Scientist: The target is heavy metal-associated isoprenylated plant protein 16-like, from Lamiales: MKQKIVIKVSMNDEKSRSKALKISVCVSGVESAALTGGGKNQVEVVGEGIDAVELTRRLRKNVAYAELVSVGEGKKEAP

The starting antibody Fv, numbered sequentially along its heavy (HC) and light (LC) chains, is: VH: EVQLQESGPSLVKPSQTLSLTCSVTGDSITRDFWSWIRKFPGNKLEYMGYIDSDGDTYYHPSLKSRISITRDTSKNQYYLQLNSVTTEDTATYYCASNGNYVWGAGTTVTVSS VL: DIVLTQSPATLSVTPGDSVSLSCRASQSVYDILHWYQQKSHESPRLLIKYATELESGIPSRFSGSGSGTDFTLSINSVETEDFGMYFCQQDLLSPYTFGGGTKLEIK

In silico complex, binder last:
Amino acid sequence: MKQKIVIKVSMNDEKSRSKALKISVCVSGVESAALTGGGKNQVEVVGEGIDAVELTRRLRKNVAYAELVSVGEGKKEAP
Amino acid sequence: EVQLQESGPSLVKPSQTLSLTCSVTGDSITRDFWSWIRKFPGNKLEYMGYIDSDGDTYYHPSLKSRISITRDTSKNQYYLQLNSVTTEDTATYYCASNGNYVWGAGTTVTVSS
Amino acid sequence: DIVLTQSPATLSVTPGDSVSLSCRASQSVYDILHWYQQKSHESPRLLIKYATELESGIPSRFSGSGSGTDFTLSINSVETEDFGMYFCQQDLLSPYTFGGGTKLEIK
Repeated sequence: MKQKIVIKVSMNDEKSRSKALKISVCVSGVESAALTGGGKNQVEVVGEGIDAVELTRRLRKNVAYAELVSVGEGKKEAP
Repeated sequence: EVQLQESGPSLVKPSQTLSLTCSVTGDSITRDFWSWIRKFPGNKLEYMGYIDSDGDTYYHPSLKSRISITRDTSKNQYYLQLNSVTTEDTATYYCASNGNYVWGAGTTVTVSS
Repeated sequence: DIVLTQSPATLSVTPGDSVSLSCRASQSVYDILHWYQQKSHESPRLLIKYATELESGIPSRFSGSGSGTDFTLSINSVETEDFGMYFCQQDLLSPYTFGGGTKLEIK
């Protein structure tokens, strides 16, 4: 089953945004990751078998405070 | 590093609005999530809500009809408003940094006629 | 809401004793559980993050263990400055919640 996970992260410069994407693509099961939201403050991942809690924890520890917003059924993001 | 300090009235009358300010130094309020937490007599803690790095808010469902958290990024301050208070709102109010897990000193607010 | 239940409510000990404080969650919070100490007239001080990670500057006599729903804060050889309130907190799911606290007091 494809998952779509949305995490809001305190990202307000290009370094933190880049780091968030790098961490996200390294989490098992992630097939795509993108920055979304008006201020590019959300990380949106799509994949299978993703541990949303582990992703949230890694972002909190390595980037900035993060809130797990939603876990839902997702589609693969356009390449 | 990050330091937080609450300010506001120590006495509020029932049915009025409680208004508190949190002044933050050592970091920009646009770089973290910022919380209001209160401790009741008897040492029970309640997480009231937070404002995130881009100004969006989360509120505890039991307070949602009465609470507002706002900020002024130019002053590096954020605020609590709690409408229609009763004596049950008597508590020590803390502001806190979510990412640093650091709390202000707290300010005691008594709601009484 | 995730309910955190701390026990015992009060723990009376003599300095030098070793103690364990319990925090139990109504559903799994994985390791997203933090421990605070609060002394009279002070703000809470973070002791342990993520169930087991000792915060910088906190004495090594403090340790945390557990995951899922059952968590323990241990103090090896209690010192006089350790008396006060201890709270657990989860910030996995909103609303974020605290335990009811354990008062550590001198016998």

Colleague: All structures and binding effects here are computed estimates that experiments would have to confirm.

Scientist: Is HC D54E expected to increase affinity for the target?

Colleague: Yes, an increase is expected, and this becomes the parent sequence. In CDR-H2, HC Asp54 hydrogen-bonds to target Asn41, whereas the longer glutamate only rests against it. Elsewhere, HC Tyr50 gains a hydrogen bond to target Lys8, which loses its salt bridge with HC Asp56, and LC Ser94 and LC Tyr96 gain hydrogen bonds to target Glu67. The benefit may therefore be indirect.

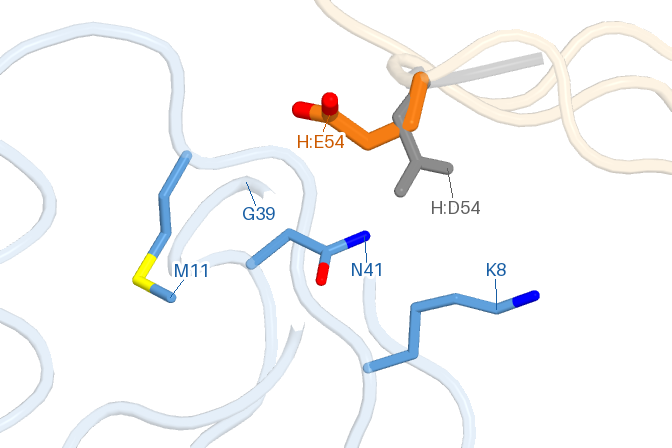
HC D54E, with the old side chain gray, the new one orange, and target Lys8, Met11, Gly39 and Asn41 blue. The close-ups each come from a single predicted structure, whose polar contacts are dashed; the discussion ignores those that don't recur across predictions.

Scientist: Could you check whether HC F33L gives the target a stronger partner than the parent sequence?

Colleague: No, a far weaker one is predicted. HC Phe33, in CDR-H1, lies against target Lys8, Tyr65 and Glu67. Leucine loses Lys8, and HC Asp52 ends up near the like-charged target Glu67. HC Asp56 regains its salt bridge, but that apparently cannot make up for the broad ring.

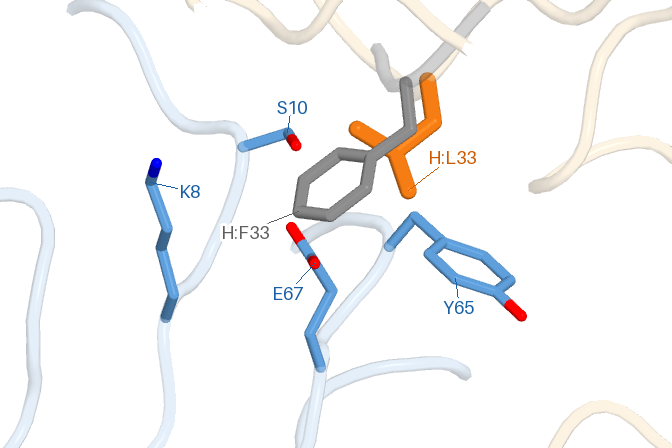
HC F33L beside target Lys8, Ser10, Tyr65 and Glu67.

Scientist: Does LC L92G impair binding?

Colleague: Yes, predicted binding is severely impaired. LC Leu92, in CDR-L3, makes a hydrophobic contact with target Val53. With glycine, the complex cannot be modelled reliably, so lost packing and a floppier loop are only possible explanations.

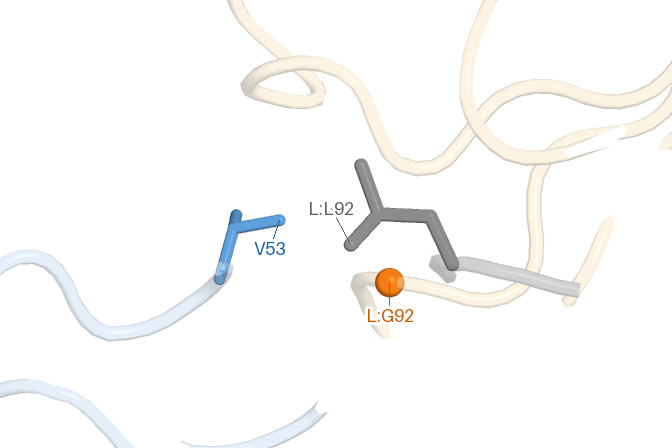
LC L92G beside target Val53.

Scientist: Is the HC E54N variant predicted to bind more strongly?

Colleague: Yes, it appears to, and it becomes the parent sequence. Glutamate leans on target Asn41, while the shorter, neutral asparagine only grazes target Gly39 and Asn41. These contacts don't explain the gain. Since asparagine outdoes both acids, this spot may prefer an uncharged side chain.

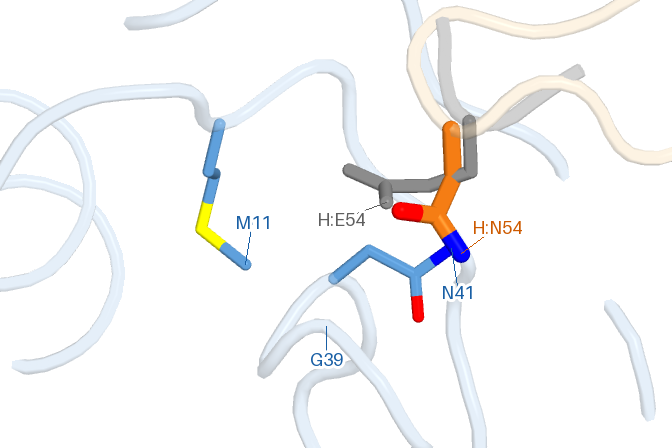
HC E54N near target Met11, Gly39 and Asn41.

Scientist: Is LC Y96N expected to increase affinity?

Colleague: No, a decrease is expected. LC Tyr96, in CDR-L3, sits against target Tyr65 and hydrogen-bonds to both it and target Glu67. Asparagine scarcely reaches Tyr65, and is probably too small to fill the ring's space.

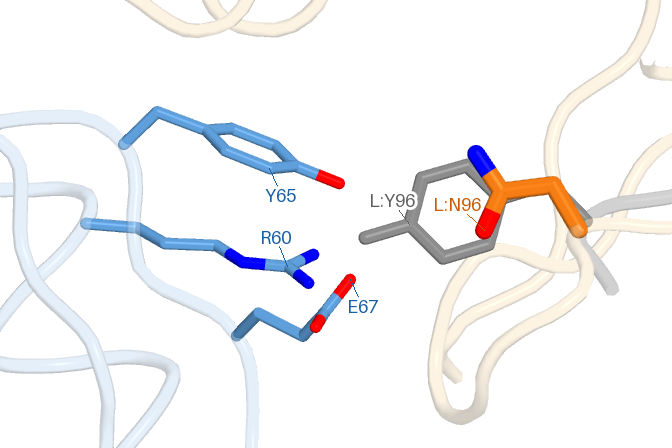
LC Y96N with target Arg60, Tyr65 and Glu67.

Scientist: Would HC N98D give the target a stronger partner?

Colleague: No, a much weaker one is predicted. Both asparagine and aspartate at this CDR-H3 position contact target Tyr65, but LC Tyr96 loses its hydrogen bond to target Glu67. The shape hardly changes, so the cost may come from burying a charge or losing the amide's hydrogen-bond donor.

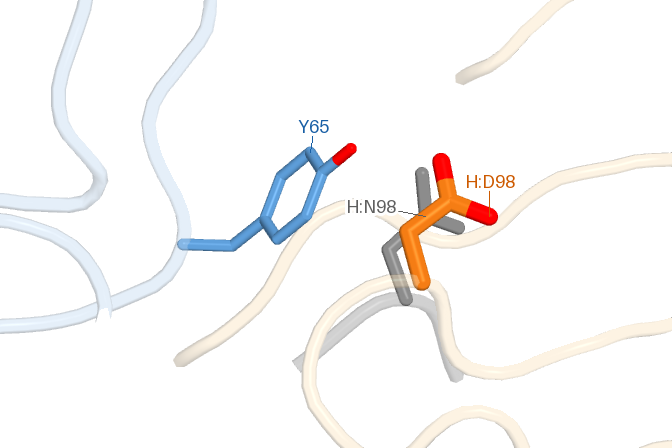
HC N98D beside target Tyr65.

Scientist: Does HC R31N impair binding?

Colleague: No, predicted binding stays about the same. HC Arg31, in CDR-H1, only brushes target Ser10 and Asn12. Asparagine adds a hydrogen bond to Asn12, perhaps merely trading one with water. With no clear gain, the parent sequence keeps arginine.

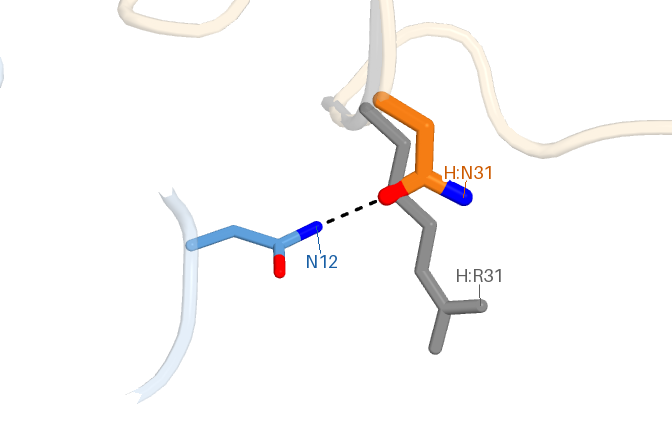
HC R31N near target Asn12.

Scientist: Is the HC Y58F variant predicted to bind more strongly?

Colleague: No, it appears comparable and is not carried forward. Neither ring at this CDR-H2 position makes a lasting contact with the target, which probably explains why removing the hydroxyl matters little.

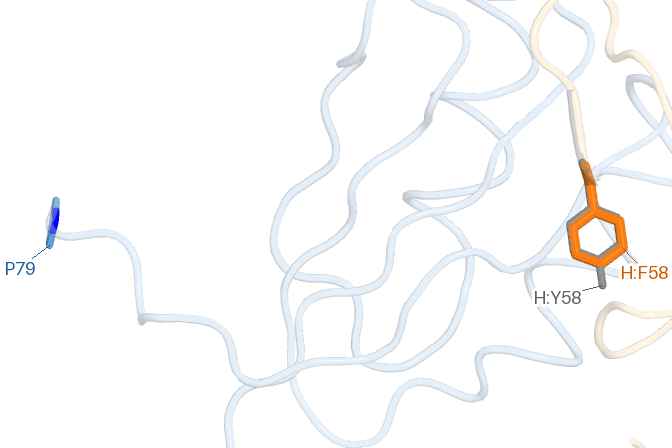
HC Y58F with target Pro79.

Scientist: Is HC N98G expected to raise affinity?

Colleague: No, a large decrease is expected. Glycine removes the side chain that rests on target Tyr65 and may loosen CDR-H3. No dependable bound arrangement emerges, so the new contacts are unknown.

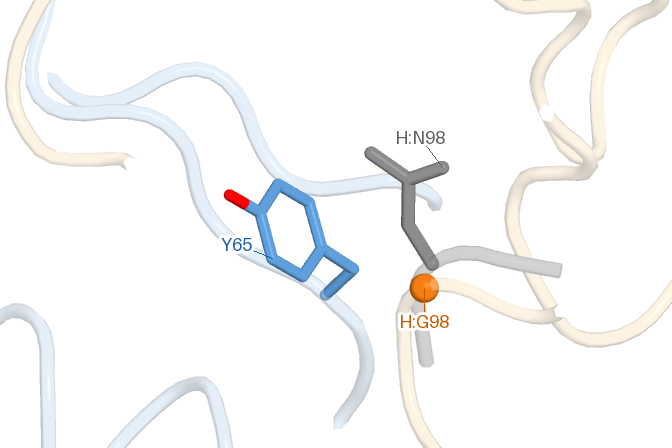
HC N98G beside target Tyr65.

Scientist: Could you check whether LC Y96F makes a stronger partner than the parent sequence?

Colleague: It makes an equivalent one in the predictions, so tyrosine stays. Phenylalanine gives up the hydrogen bonds to target Tyr65 and Glu67, and its packing shifts from Tyr65 to Glu67. Given the decline with asparagine, the ring seems to matter more than the hydroxyl.

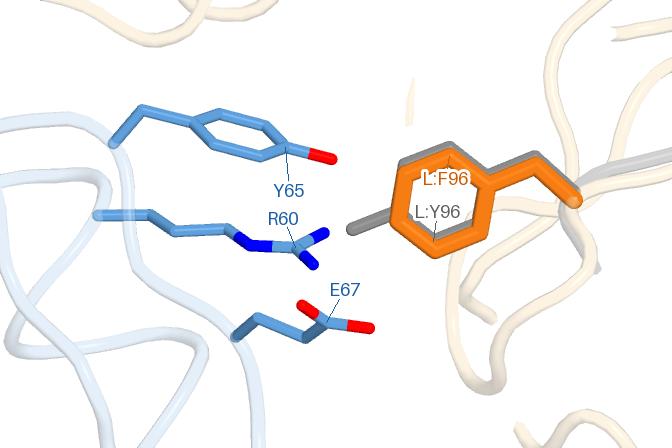
LC Y96F with target Arg60, Tyr65 and Glu67.

Scientist: Does HC G99K impair binding?

Colleague: Yes, modelled binding is impaired. HC Gly99, in CDR-H3, hardly meets target Tyr65, while lysine presses against it. The added contact may be outweighed by crowding, by positive charge near target Arg60, or by the loss of glycine's backbone freedom.

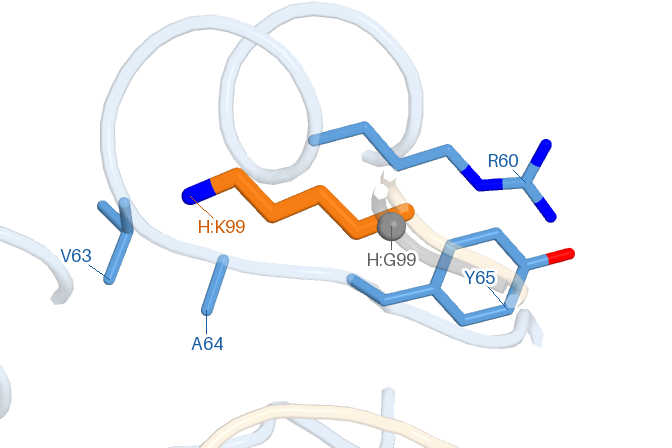
HC G99K near target Arg60, Val63, Ala64 and Tyr65.

Scientist: Is the HC F33M variant predicted to bind more strongly?

Colleague: No, it appears to bind more weakly. Methionine keeps contact with target Lys8 and Tyr65 but exchanges Glu67 for Ser10. Although HC Asp32 and HC Ser53 gain hydrogen bonds to target Ser10, LC Leu92 leaves target Val53 and LC Tyr96 loses its hydrogen bond to target Tyr65. A flexible chain seems to support this interface less well than a flat ring.

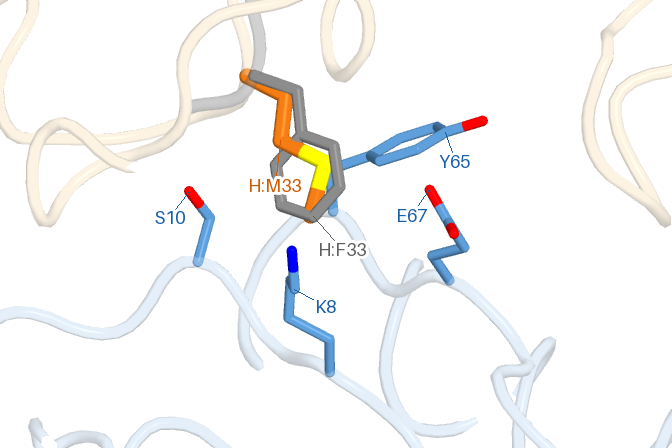
HC F33M beside target Lys8, Ser10, Tyr65 and Glu67.

Scientist: Is HC S53T expected to increase affinity?

Colleague: No, a steep drop is expected. Serine and threonine at this CDR-H2 position both sit against target Ser10, and HC Arg31 even gains contact with target Asn12. The contacts leave the drop unexplained, though the extra methyl group might strain a tight loop.

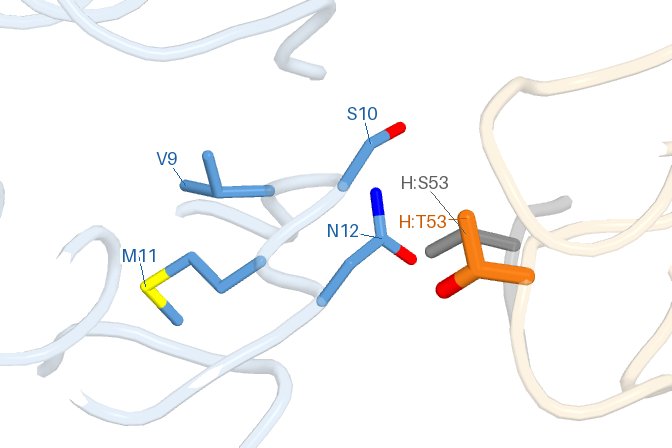
HC S53T near target Val9, Ser10, Met11 and Asn12.

Scientist: Would HC Y50W give the target a stronger partner?

Colleague: No, a weaker one is predicted. HC Tyr50, in CDR-H2, hydrogen-bonds to target Lys8 and Glu67. Tryptophan still lies against Glu67 but makes neither bond, and a restored salt bridge between HC Asp56 and target Lys8 doesn't compensate. Both the missing hydroxyl and the greater bulk could contribute.

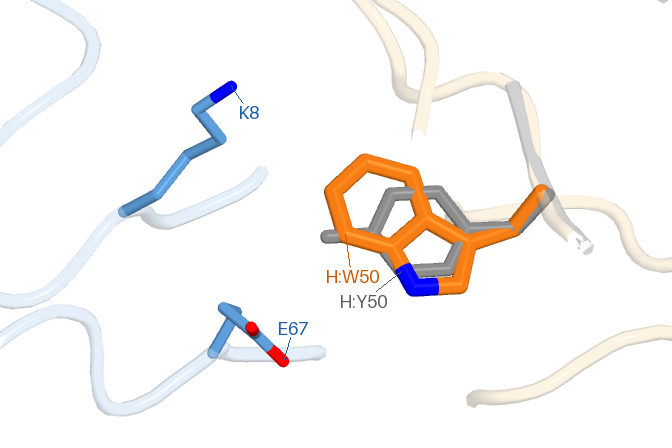
HC Y50W with target Lys8 and Glu67.

Scientist: Does HC F33L impair binding now that the parent sequence carries HC Asn54?

Colleague: Yes, predicted binding again suffers badly. Leucine keeps target Tyr65 and Glu67 but loses Lys8. As before, that lysine also loses its hydrogen bond with HC Tyr50 and its packing with HC Asp52, and here LC Leu92 parts from target Val53. The phenyl ring plausibly helps hold these contacts together.

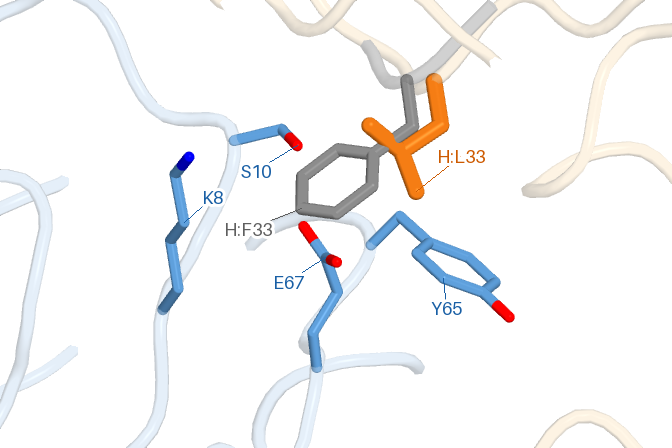
HC F33L with target Lys8, Ser10, Tyr65 and Glu67.

Scientist: Is the HC N98L variant predicted to bind more strongly?

Colleague: No, it appears to bind far more weakly. Leucine contacts target Tyr65 as asparagine does, but hydrogen bonds disappear between HC Tyr50 and target Lys8, and between LC Tyr96 and target Glu67. Together with aspartate and glycine, this suggests a need for a compact, neutral, polar side chain.

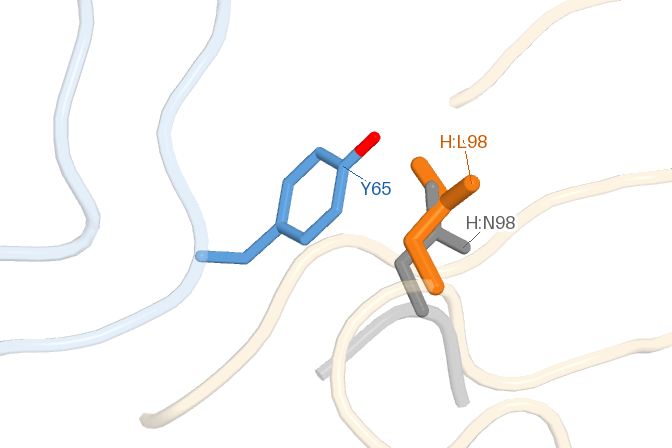
HC N98L beside target Tyr65.

Scientist: Which design comes out best overall?

Colleague: The one carrying HC D54N, reached through glutamate. With that single replacement, it is predicted to bind far better than the starting design, and its interface is confidently modelled: VH: EVQLQESGPSLVKPSQTLSLTCSVTGDSITRDFWSWIRKFPGNKLEYMGYIDSNGDTYYHPSLKSRISITRDTSKNQYYLQLNSVTTEDTATYYCASNGNYVWGAGTTVTVSS VL: DIVLTQSPATLSVTPGDSVSLSCRASQSVYDILHWYQQKSHESPRLLIKYATELESGIPSRFSGSGSGTDFTLSINSVETEDFGMYFCQQDLLSPYTFGGGTKLEIK

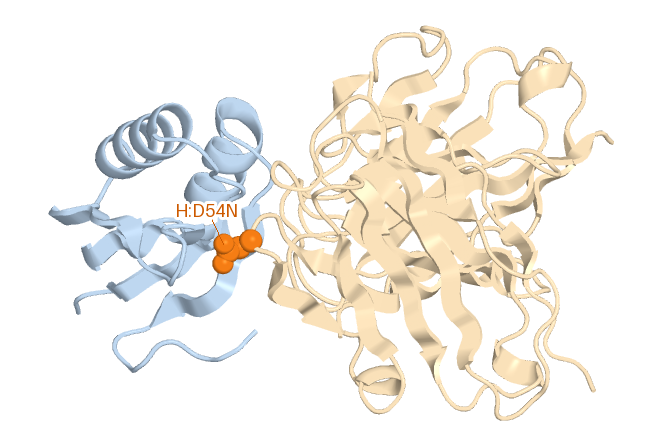
The whole final complex, with the target pale blue, the binder pale orange and HC Asn54 as orange spheres.

Scientist: What does this target want from a binder?

Colleague: The predictions favor aromatic rings around target Lys8, Tyr65 and Glu67: phenylalanine at HC 33, tyrosine at HC 50, and either at LC 96. They also favor HC Asn98 and HC Gly99 beside target Tyr65, small HC Ser53 against target Ser10, hydrophobic LC Leu92 on target Val53, and neutral asparagine at HC 54.

Salt bridges join HC Asp52, LC Asp31 and LC Asp91 to target Lys8, Arg57 and Arg60 respectively, though no variant tests them. HC 31 tolerates asparagine and HC 58 phenylalanine.

The predictions argue against removing or enlarging the central rings, adding bulk at HC 53 or HC 99, stripping LC 92 to glycine, or exchanging the HC 98 amide for an acid, a hydrophobic group or glycine.